User: The target is the XRE-family HTH domain of a Bacillus DNA-binding transcriptional regulator.

Target sequence: MGKKRHNLIKARKRKNFTQEQLGALINKQKTVISNWETGYATPALDDAMQIAQILEEDIYNLFSGVEVQENQT

Starting antibody Fv, with heavy (HC) and light (LC) chains each numbered sequentially: VH: QVQLVQSGAEVKKPGSSVKVSCKASGGTFSNYMLSWVRQAPGQGLEYLGWIMALVNKAKYNEKFKGRVTITADKSTSTAYMELSSLRSEDTAVYYCARLMTSYDKEDERVSYWGQGTMVTVSS VL: DVVMTQSPLSLPVTLGQPASISCRSSQSLLDEDGVTYLYWFQQRPGQSPRRLIYKVSNRSSGVPDRFSGSGSGTDFTLKISRVEAEDVGVYYCMQANDFPYTFGQGTKLEIK

Predicted starting complex, target first:
């Protein structure tokens, strides 16, 4: 289980996107965004790159390598 | 400072299409979600869909089953809503609106609505 | 779709008296981060709507402080502490937690 991804949440809120709106931009359900933000799931690299581009943020700052690595073998 | 100016009223026959324009001025068009909302005479508000011109993405209320298309032209700061296969129940005032703003809390405090475009569908 | 139910649908009020409008959602509007995307709009006769309240309780720019919003979960309230003549119109709540975004039926406020 990961920790809340505060930088991801902050970046989404700075763009004034709801989780549903952000999900729609990358063809994901609201619950997928929620799970990424709470740390219950880790996005695949392609999804993380799309999010970083949309939110105009550095991918490392959004998804912290420590928390991302926790869920990979 | 943002102003949303819509195209003029239209009278259409059933089965035809209508395309309503919404021109933004006095602000940054591509950075915001633009919504389309309609109101039948004497009725409440109904959400049609939104567009985010920055990423060229739109989302539509499934109630309209592919009859609605929302597009944007960044070079003219204009959004368009096209409704096809018109029915008499599509008679309504159509609004474009910036219901939510991005960036920070000061920007979020401001919202804008166009003046509305009356679309009348009659035989 | 999330159903938004307003009450009352007609609200006659004496000038200077308080008014209260209820909005209930068919499901909880609580996001994971504790934010609720619940909005209130006012439509004066013959005008476009304008946003009064965003995210449950925040007043939009230019909205008098006699308007306040509150609530959580499924139950939300718009209050006007002292009704003025310019407050005549129809008030709508809207949720933007789940697409499609949905409005309540509207509450017509009129002066007795």
């Amino acid at each position: 289980m990961g920790k809340k991804r505060h930088n991801l949440i902050k970046a989404r809120k700075r763009k004034n996107f709801t989780q549903e709106q952000l999900g729609a931009l990358i063809n994901k359900q609201k619950t997928v965004i929620s799970n990424w933000e709470t740390g219950y799931a880790t996005p695949a690299l392609d999804d993380a790159m799309q999010i970083a581009q949309i939110l105009e943020e550095d991918i490392y700052n959004l998804f912290s390598g420590v928390e991302v690595q926790e869920n990979q073998t | 400072q943002v102003q949303l100016v819509q195209s003029g009223a239209e009278v259409k026959k059933p089965g035809s299409s209508v395309k309503v324009s919404c021109k933004a001025s006095g602000g940054t068009f591509s950075n915001y979600m633009l919504s389309w909302v309609r109101q039948a005479p004497g009725q409440g508000l109904e959400y049609l869909g939104w567009i985010m011109a920055l990423v060229n993405k739109a989302k539509y209320n499934e109630k309209f089953k592919g009859r609605v298309t929302i597009t944007a032209d960044k070079s003219t700061s204009t959004a368009y809503m096209e409704l096809s296969s018109l029915r008499s129940e599509d008679t309504a005032v159509y609004y474009c609106a910036r219901l939510m703003t991005s960036y920070d809390k000061e920007d979020e405090r401001v919202s804008y609505w166009g003046q509305g475009t009356m679309v009348t569908v009659s035989s | 779709d999330v159903v938004m139910t307003q009450s009352p649908l007609s609200l006659p009020v004496t000038l200077g008296q308080p008014a209260s409008i209820s909005c209930r959602s068919s499901q909880s509007l609580l996001d994971e981060d504790g934010v609720t995307y619940l909005y209130w709009f006012q439509q004066r006769p013959g005008q476009s709507p304008r946003r009064l309240i965003y995210k449950v309780s925040n007043r939009s720019s230019g909205v008098p402080d006699r308007f306040s919003g509150s609530g959580s979960g499924t139950d939300f309230t718009l209050k006007i502490s002292r009704v003025e003549a310019e407050d005549v119109g129809v008030y709508y709540c809207m949720q933007a937690n789940d697409f499609p975004y949905t409005f309540g039926q509207g509450t017509k406020l009129e002066i007795k």

All structures and outcomes here are computed rather than measured, with each effect drawn from a comparison of predicted interfaces.

What does HC K57W do?

Model: This mutant ranks lower than the start, which remains the working design. HC K57 rests against target L25. With tryptophan there, the complex cannot be modelled reliably, so no new contacts are available to explain the loss.

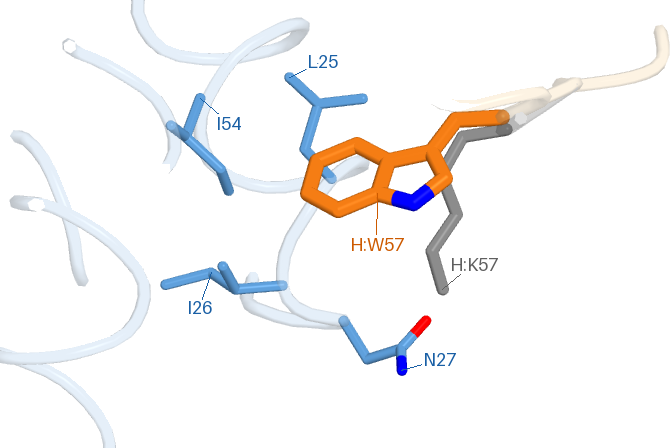
HC K57W is laid onto the earlier pose near target L25, I26, N27 and I54, with the old side chain gray, the new one orange and target residues blue. Here and below, any dashes link polar atoms that lie close in one sampled model; only those that persist from model to model count as bonds in the text.

User: What about LC A96Y together with LC F99K?

Model: The pair is a predicted loss. In CDR-L3, LC A96 only grazes target T18, while the ring of LC F99 lies against target E20. The mutant's placement is uncertain. Crowding at the first position or removal of the ring at the second could be responsible, but the effects cannot be separated.

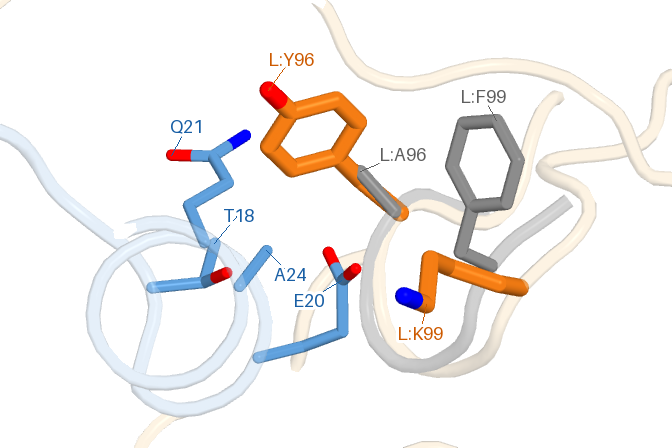
LC A96Y and LC F99K are overlaid on the earlier pose beside target T18, E20, Q21 and A24.

User: How does LC Y37D fare?

Model: It is computed to be unfavorable. LC Y37, in CDR-L1, sits against target T18, and a short, charged aspartate would probably cover that surface poorly. This is an inference, since the mutant has no dependable modelled position.

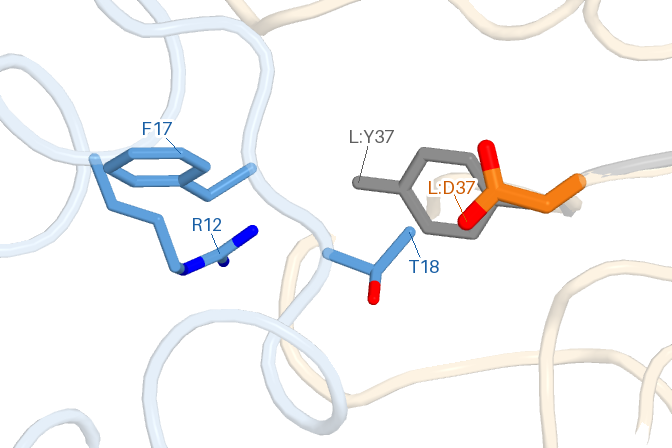
LC Y37D is superimposed on the earlier pose with target R12, F17 and T18.

User: And HC V55Y?

Model: This mutant is predicted to bind far more tightly and becomes the working design. The valine in CDR-H2 hardly reaches target L25, whereas tyrosine settles against target F17, L25 and I54. These residues form a hydrophobic patch, and the larger aromatic side chain appears to bury surface that valine leaves open.

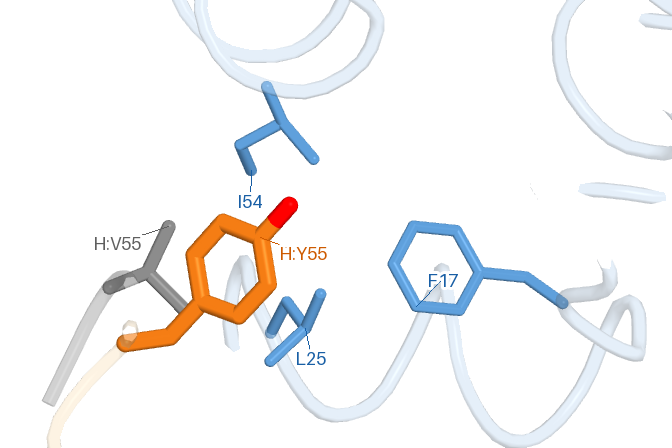
HC V55Y is shown with target F17, L25 and I54.

User: What happens with LC Y101A?

Model: It ranks lower than the working design. LC Y101, in CDR-L3, hydrogen bonds to target E20 and Q21, while alanine makes no consistent contact. The backbone hydrogen bond from LC N97 to target K30 also disappears. HC K57 gains a bond to the backbone of target A24 and HC Y103 meets target F17, but these apparently do not make up for the tyrosine's polar contacts.

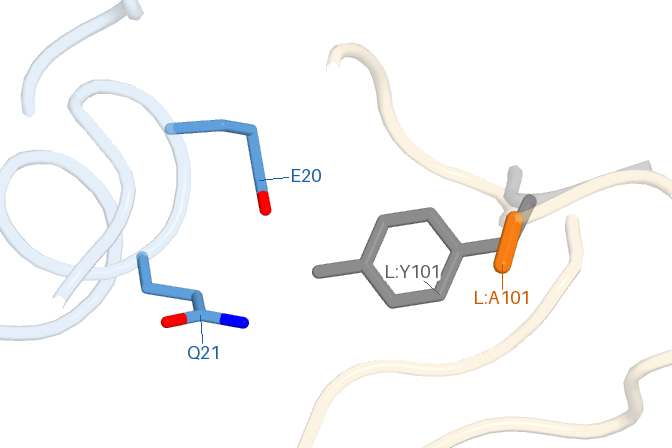
LC Y101A appears beside target E20 and Q21.

User: What does HC Y55R do?

Model: The result is a predicted loss, so tyrosine stays. Arginine still lies against target L25 and I54, and adds hydrogen bonds to target Q50 and the L25 backbone. However, it gives up target F17, and LC F99 comes away from target E20. This patch seems to reward the tyrosine ring's coverage more than polar bonds around its edge.

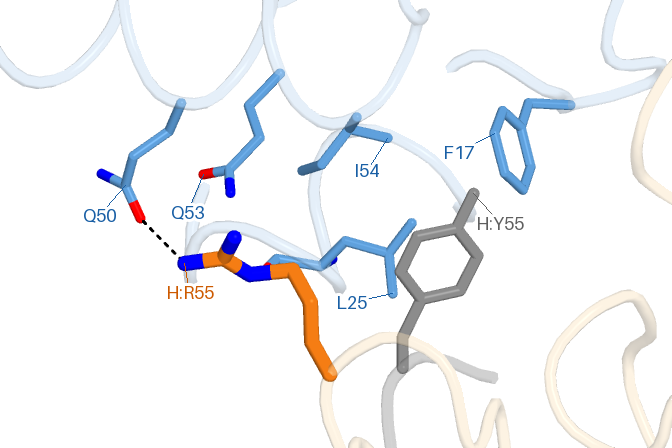
HC Y55R is drawn among target F17, L25, Q50, Q53 and I54.

User: How about HC K57Y?

Model: It ranks far lower. In the working design, HC K57 touches target L25 and hydrogen bonds to target N27. Tyrosine preserves both, and also leans on target A24 and bonds to its backbone, so the contacts do not explain the drop. Since tryptophan also loses here, lysine's charge or flexibility may matter.

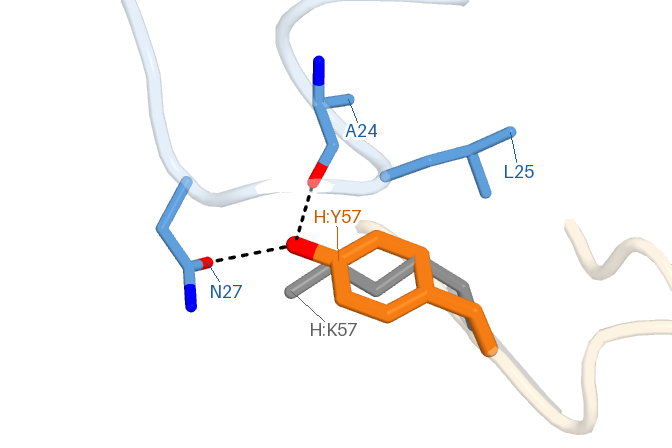
HC K57Y is shown near target A24, L25 and N27.

User: What if HC Y103N is combined with LC Y101A?

Model: That mutant is predicted to bind more weakly. In CDR-H3, HC Y103 rests on target K15, and asparagine replaces this with a hydrogen bond between their backbones. LC A101 again lacks the bonds to target E20 and Q21, while HC K57 again bonds to the backbone of target A24. LC Y101A is unfavorable alone and may account for the result, leaving the asparagine's effect unclear.

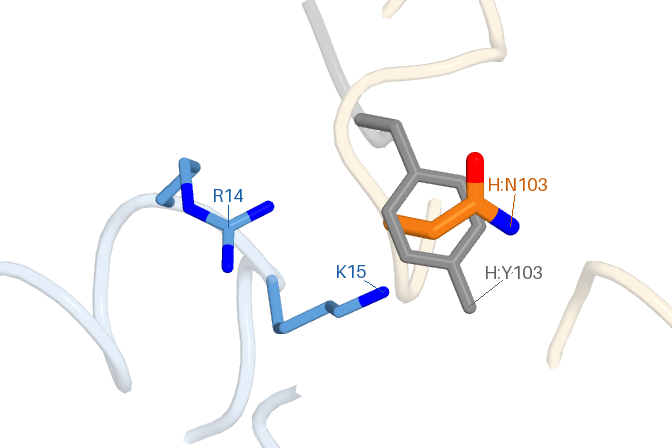
HC Y103N is pictured with target R14 and K15.

User: And HC E108Q?

Model: The ranking is essentially unchanged, and the substitution is not kept. The glutamate in CDR-H3 only brushes target N16. Glutamine makes fuller contact with it, and HC Y103 reaches target F17, but these additions bring no evident benefit.

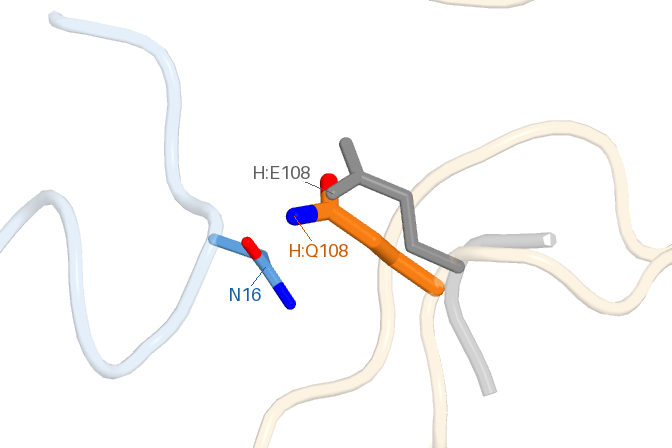
HC E108Q is shown next to target N16.

User: What comes of HC M100S with LC D98T?

Model: The pair is computed to be about neutral, so the working design stands. HC M100 loses its faint contact with target N16 and Q21, and LC D98 loses its salt bridge to target K30. Neither replacement engages the target steadily. Also gone are the hydrogen bonds from LC K55 to target N16 and LC N97 to target K30, and the contact of LC F99 with target E20.

In exchange, HC K57 nestles against target A24 and bonds to its backbone, and HC Y103 forms a backbone-to-backbone bond with target N16. The changes may offset each other.

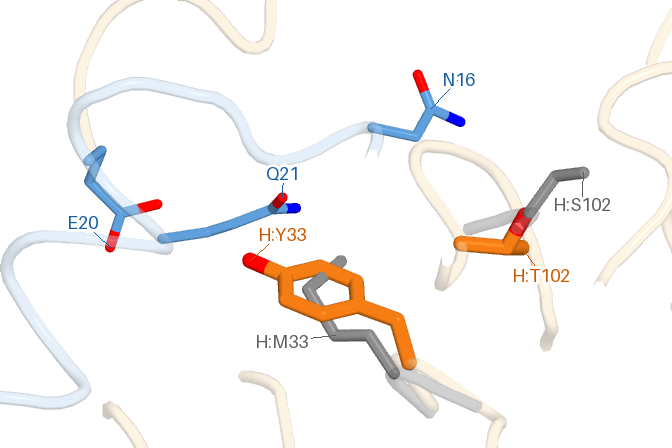
LC D98T appears with target K30.

User: How does HC M33Y with HC S102T compare?

Model: It is a large predicted loss. HC M33, in CDR-H1, lies against target Q21, and tyrosine keeps that contact while adding a hydrogen bond. At HC 102, serine and threonine both just skim target K15 and N16. HC K57 also gains contact with target A24. Nothing in these contacts explains the loss, and neither substitution can be blamed individually.

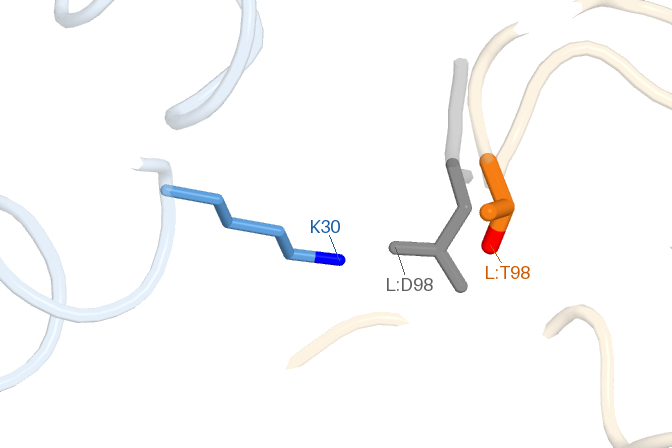
HC M33Y and HC S102T are shown near target N16, E20 and Q21, with the old binder laid onto the new pose.

User: What about HC Y103Q?

Model: It ranks about level with the working design and is not carried forward. Glutamine rests on target K15 as tyrosine does, and HC T101 gains a hydrogen bond to target N16. The contact with target K15 does not seem to require a ring.

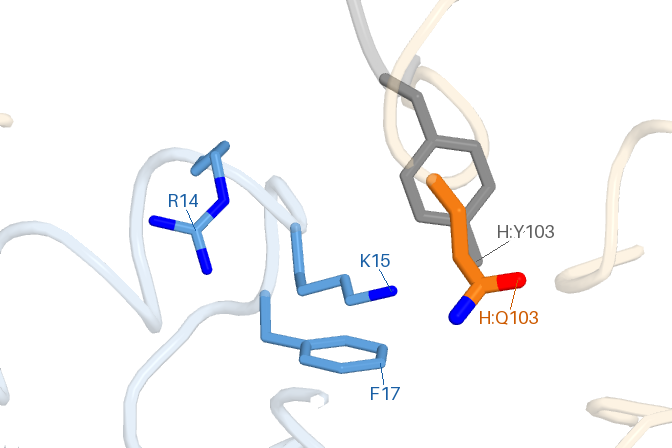
HC Y103Q is drawn beside target R14, K15 and F17.

User: What does LC V35E do?

Model: It gives a predicted gain and joins HC V55Y in the working design. Valine in CDR-L1 scarcely meets target K13, while glutamate lies along that lysine and forms a salt bridge with it. The added reach and complementary charge probably account for the improvement.

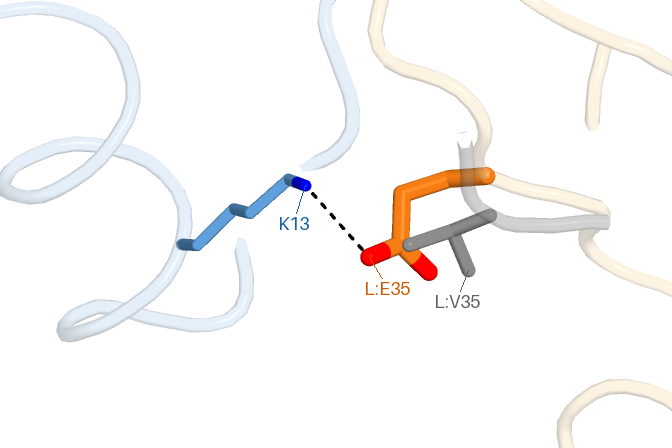
LC V35E is shown with target K13.

User: And LC Y37K?

Model: This mutant is predicted to bind far more weakly. Lysine keeps only a trace of the tyrosine's contact with target T18. Across the interface, HC M52 leaves target F17, HC Y55 leaves target I54, and HC K59 loses its salt bridge to target E20. New contacts link HC W50 to target E20, HC K57 to target A24 and LC E32 to target Q19, suggesting a shifted fit. With aspartate also unfavorable, this position seems to prefer the ring to either charge.

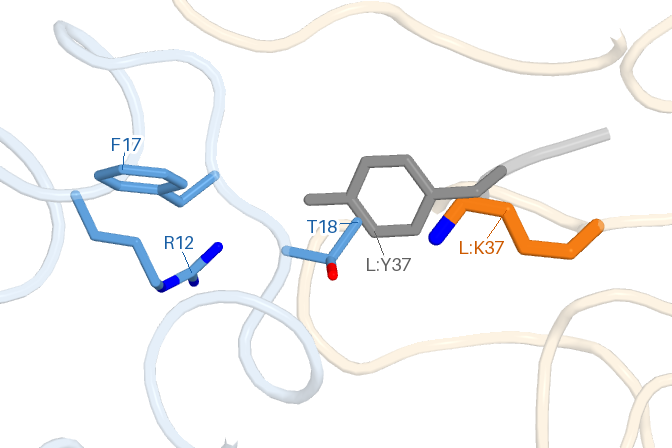
LC Y37K appears near target R12, F17 and T18.

User: What happens with HC W50M plus HC Y55W?

Model: Together they are computed to be strongly unfavorable. HC W50, in CDR-H2, covers target A24, whereas methionine finds no lasting contact. Tryptophan at HC 55 retains target F17 and L25 but misses I54. HC M52 also parts from target F17 and Q21, and LC Y101 no longer lies against target E20. The packing appears to loosen broadly, though either substitution could be the cause.

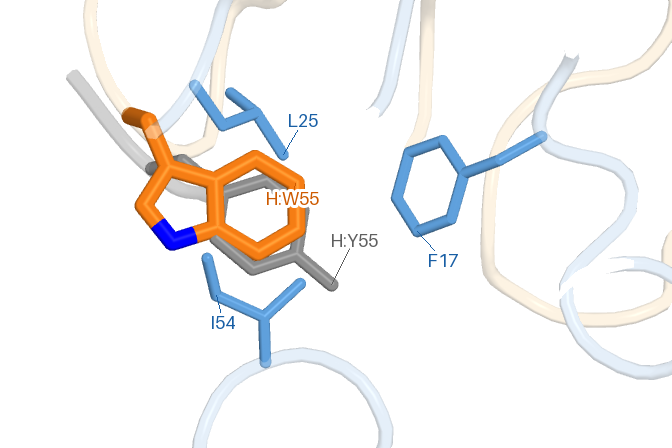
HC Y55W is pictured with target F17, L25 and I54.

User: How about LC D31E with LC E32T?

Model: This mutant ranks higher, and both CDR-L1 substitutions enter the working design. Glutamate at LC 31 keeps the salt bridge to target K30 and now also lies along that residue. At LC 32, glutamate simply touches target S34, while threonine hydrogen bonds to target Q19 and S34. LC N97 loses its backbone bond to target K30. The longer acid and the small hydroxyl side chain both plausibly fit this polar surface, but the credit belongs to the pair.

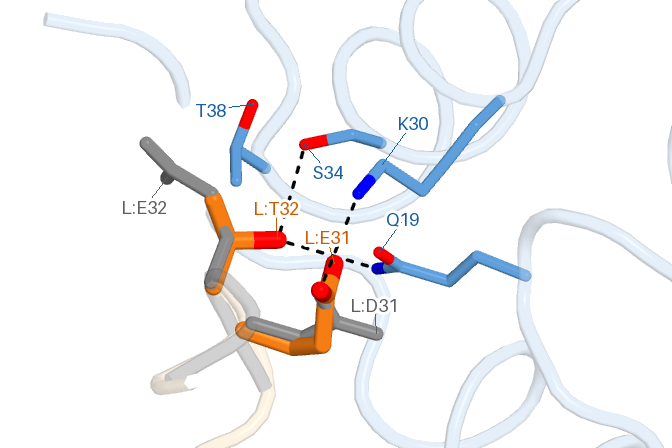
LC D31E and LC E32T are shown among target Q19, K30, S34 and T38.

User: What is the effect of HC K59H with LC T32Y?

Model: A large loss is predicted. Histidine at HC 59, in CDR-H2, touches target A24 but replaces the salt bridge to target E20 with a hydrogen bond. Tyrosine at LC 32 gives up the bonds to target Q19 and S34 and rests on target K4 and T38. Hydrogen bonds appear from HC E108 to target N16 and from the LC N97 backbone to target K30. Each substitution removes a well-matched polar interaction, so either or both may be costly.

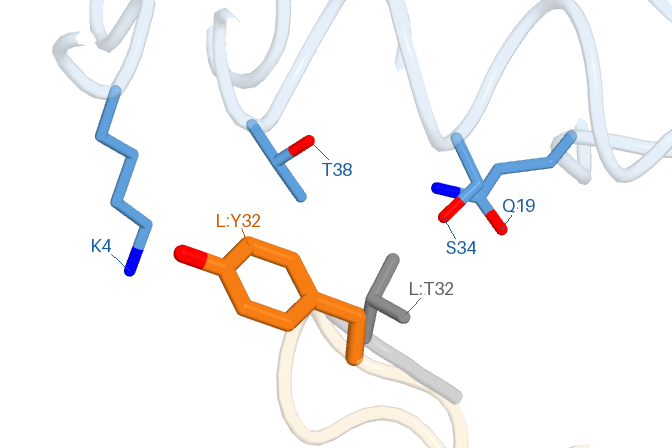
LC T32Y is drawn with target K4, Q19, S34 and T38.

User: And HC T101K with LC T32S?

Model: The pair ranks lower and is not kept. HC T101, in CDR-H3, bonds through its backbone to target N16, while lysine merely lies against that residue. Serine at LC 32 preserves the bonds to target Q19 and S34, and LC N97 regains its backbone bond to target K30. This points tentatively to HC T101K, although losing the threonine methyl at LC 32 could also contribute.

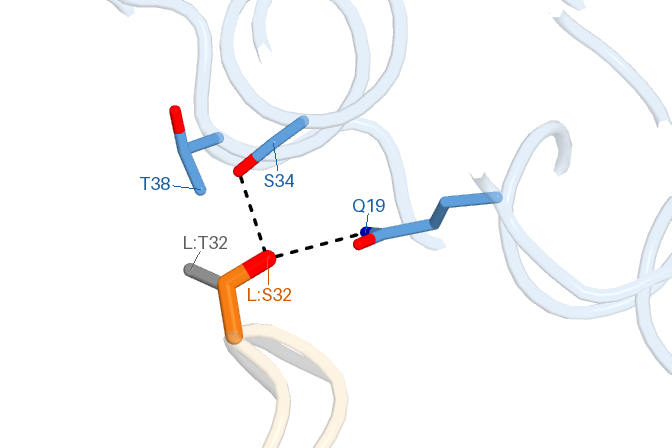
LC T32S appears beside target Q19, S34 and T38.

User: Which design ranks highest overall?

Model: The one carrying HC V55Y, LC D31E, LC E32T and LC V35E, which is predicted to bind far more tightly than the start and has a confidently modelled interface.

Its sequence: VH: QVQLVQSGAEVKKPGSSVKVSCKASGGTFSNYMLSWVRQAPGQGLEYLGWIMALYNKAKYNEKFKGRVTITADKSTSTAYMELSSLRSEDTAVYYCARLMTSYDKEDERVSYWGQGTMVTVSS VL: DVVMTQSPLSLPVTLGQPASISCRSSQSLLETDGETYLYWFQQRPGQSPRRLIYKVSNRSSGVPDRFSGSGSGTDFTLKISRVEAEDVGVYYCMQANDFPYTFGQGTKLEIK

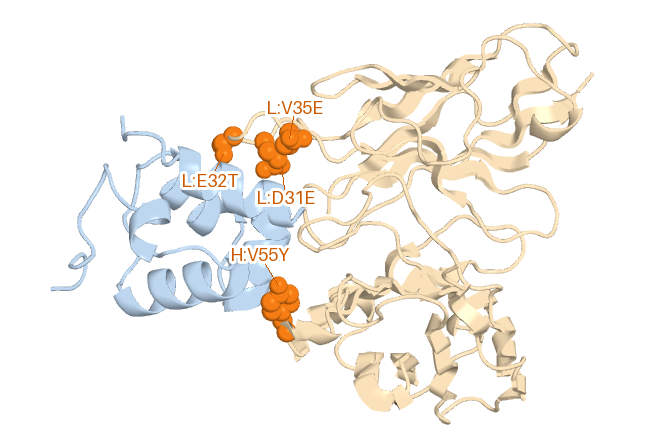
The whole final complex shows the target in pale blue and the binder in pale orange, with side chains that differ from the start as orange spheres.

User: What does this target want from a binder?

Model: The predictions favor tyrosine at HC 55 over the hydrophobic patch of target F17, L25 and I54, with HC M52 alongside and HC W50 on target A24. That tyrosine gives the largest predicted gain, and both valine and arginine rank below it.

They also favor acids in CDR-L1 facing the target's basic residues: LC E35 at K13, LC E31 at K30 and the unvaried LC D33 at R12. A small hydroxyl side chain, LC T32, suits target Q19 and S34, though its benefit is seen only together with LC E31. Tyrosines are preferred at LC 37, against target T18, and at LC 101, bonding to target E20 and Q21. Lysine is preferred at HC 57. Paired substitutions give less direct support for keeping HC K59 opposite target E20 and HC T101 beside target N16.

The predictions argue against large aromatics at HC 57, charged residues at LC 37 and truncation at LC 101, while glutamine is tolerated at HC 103 and HC 108. Added contacts alone are a poor guide, since the predicted gains come where a side chain's size and chemistry match the surface it faces.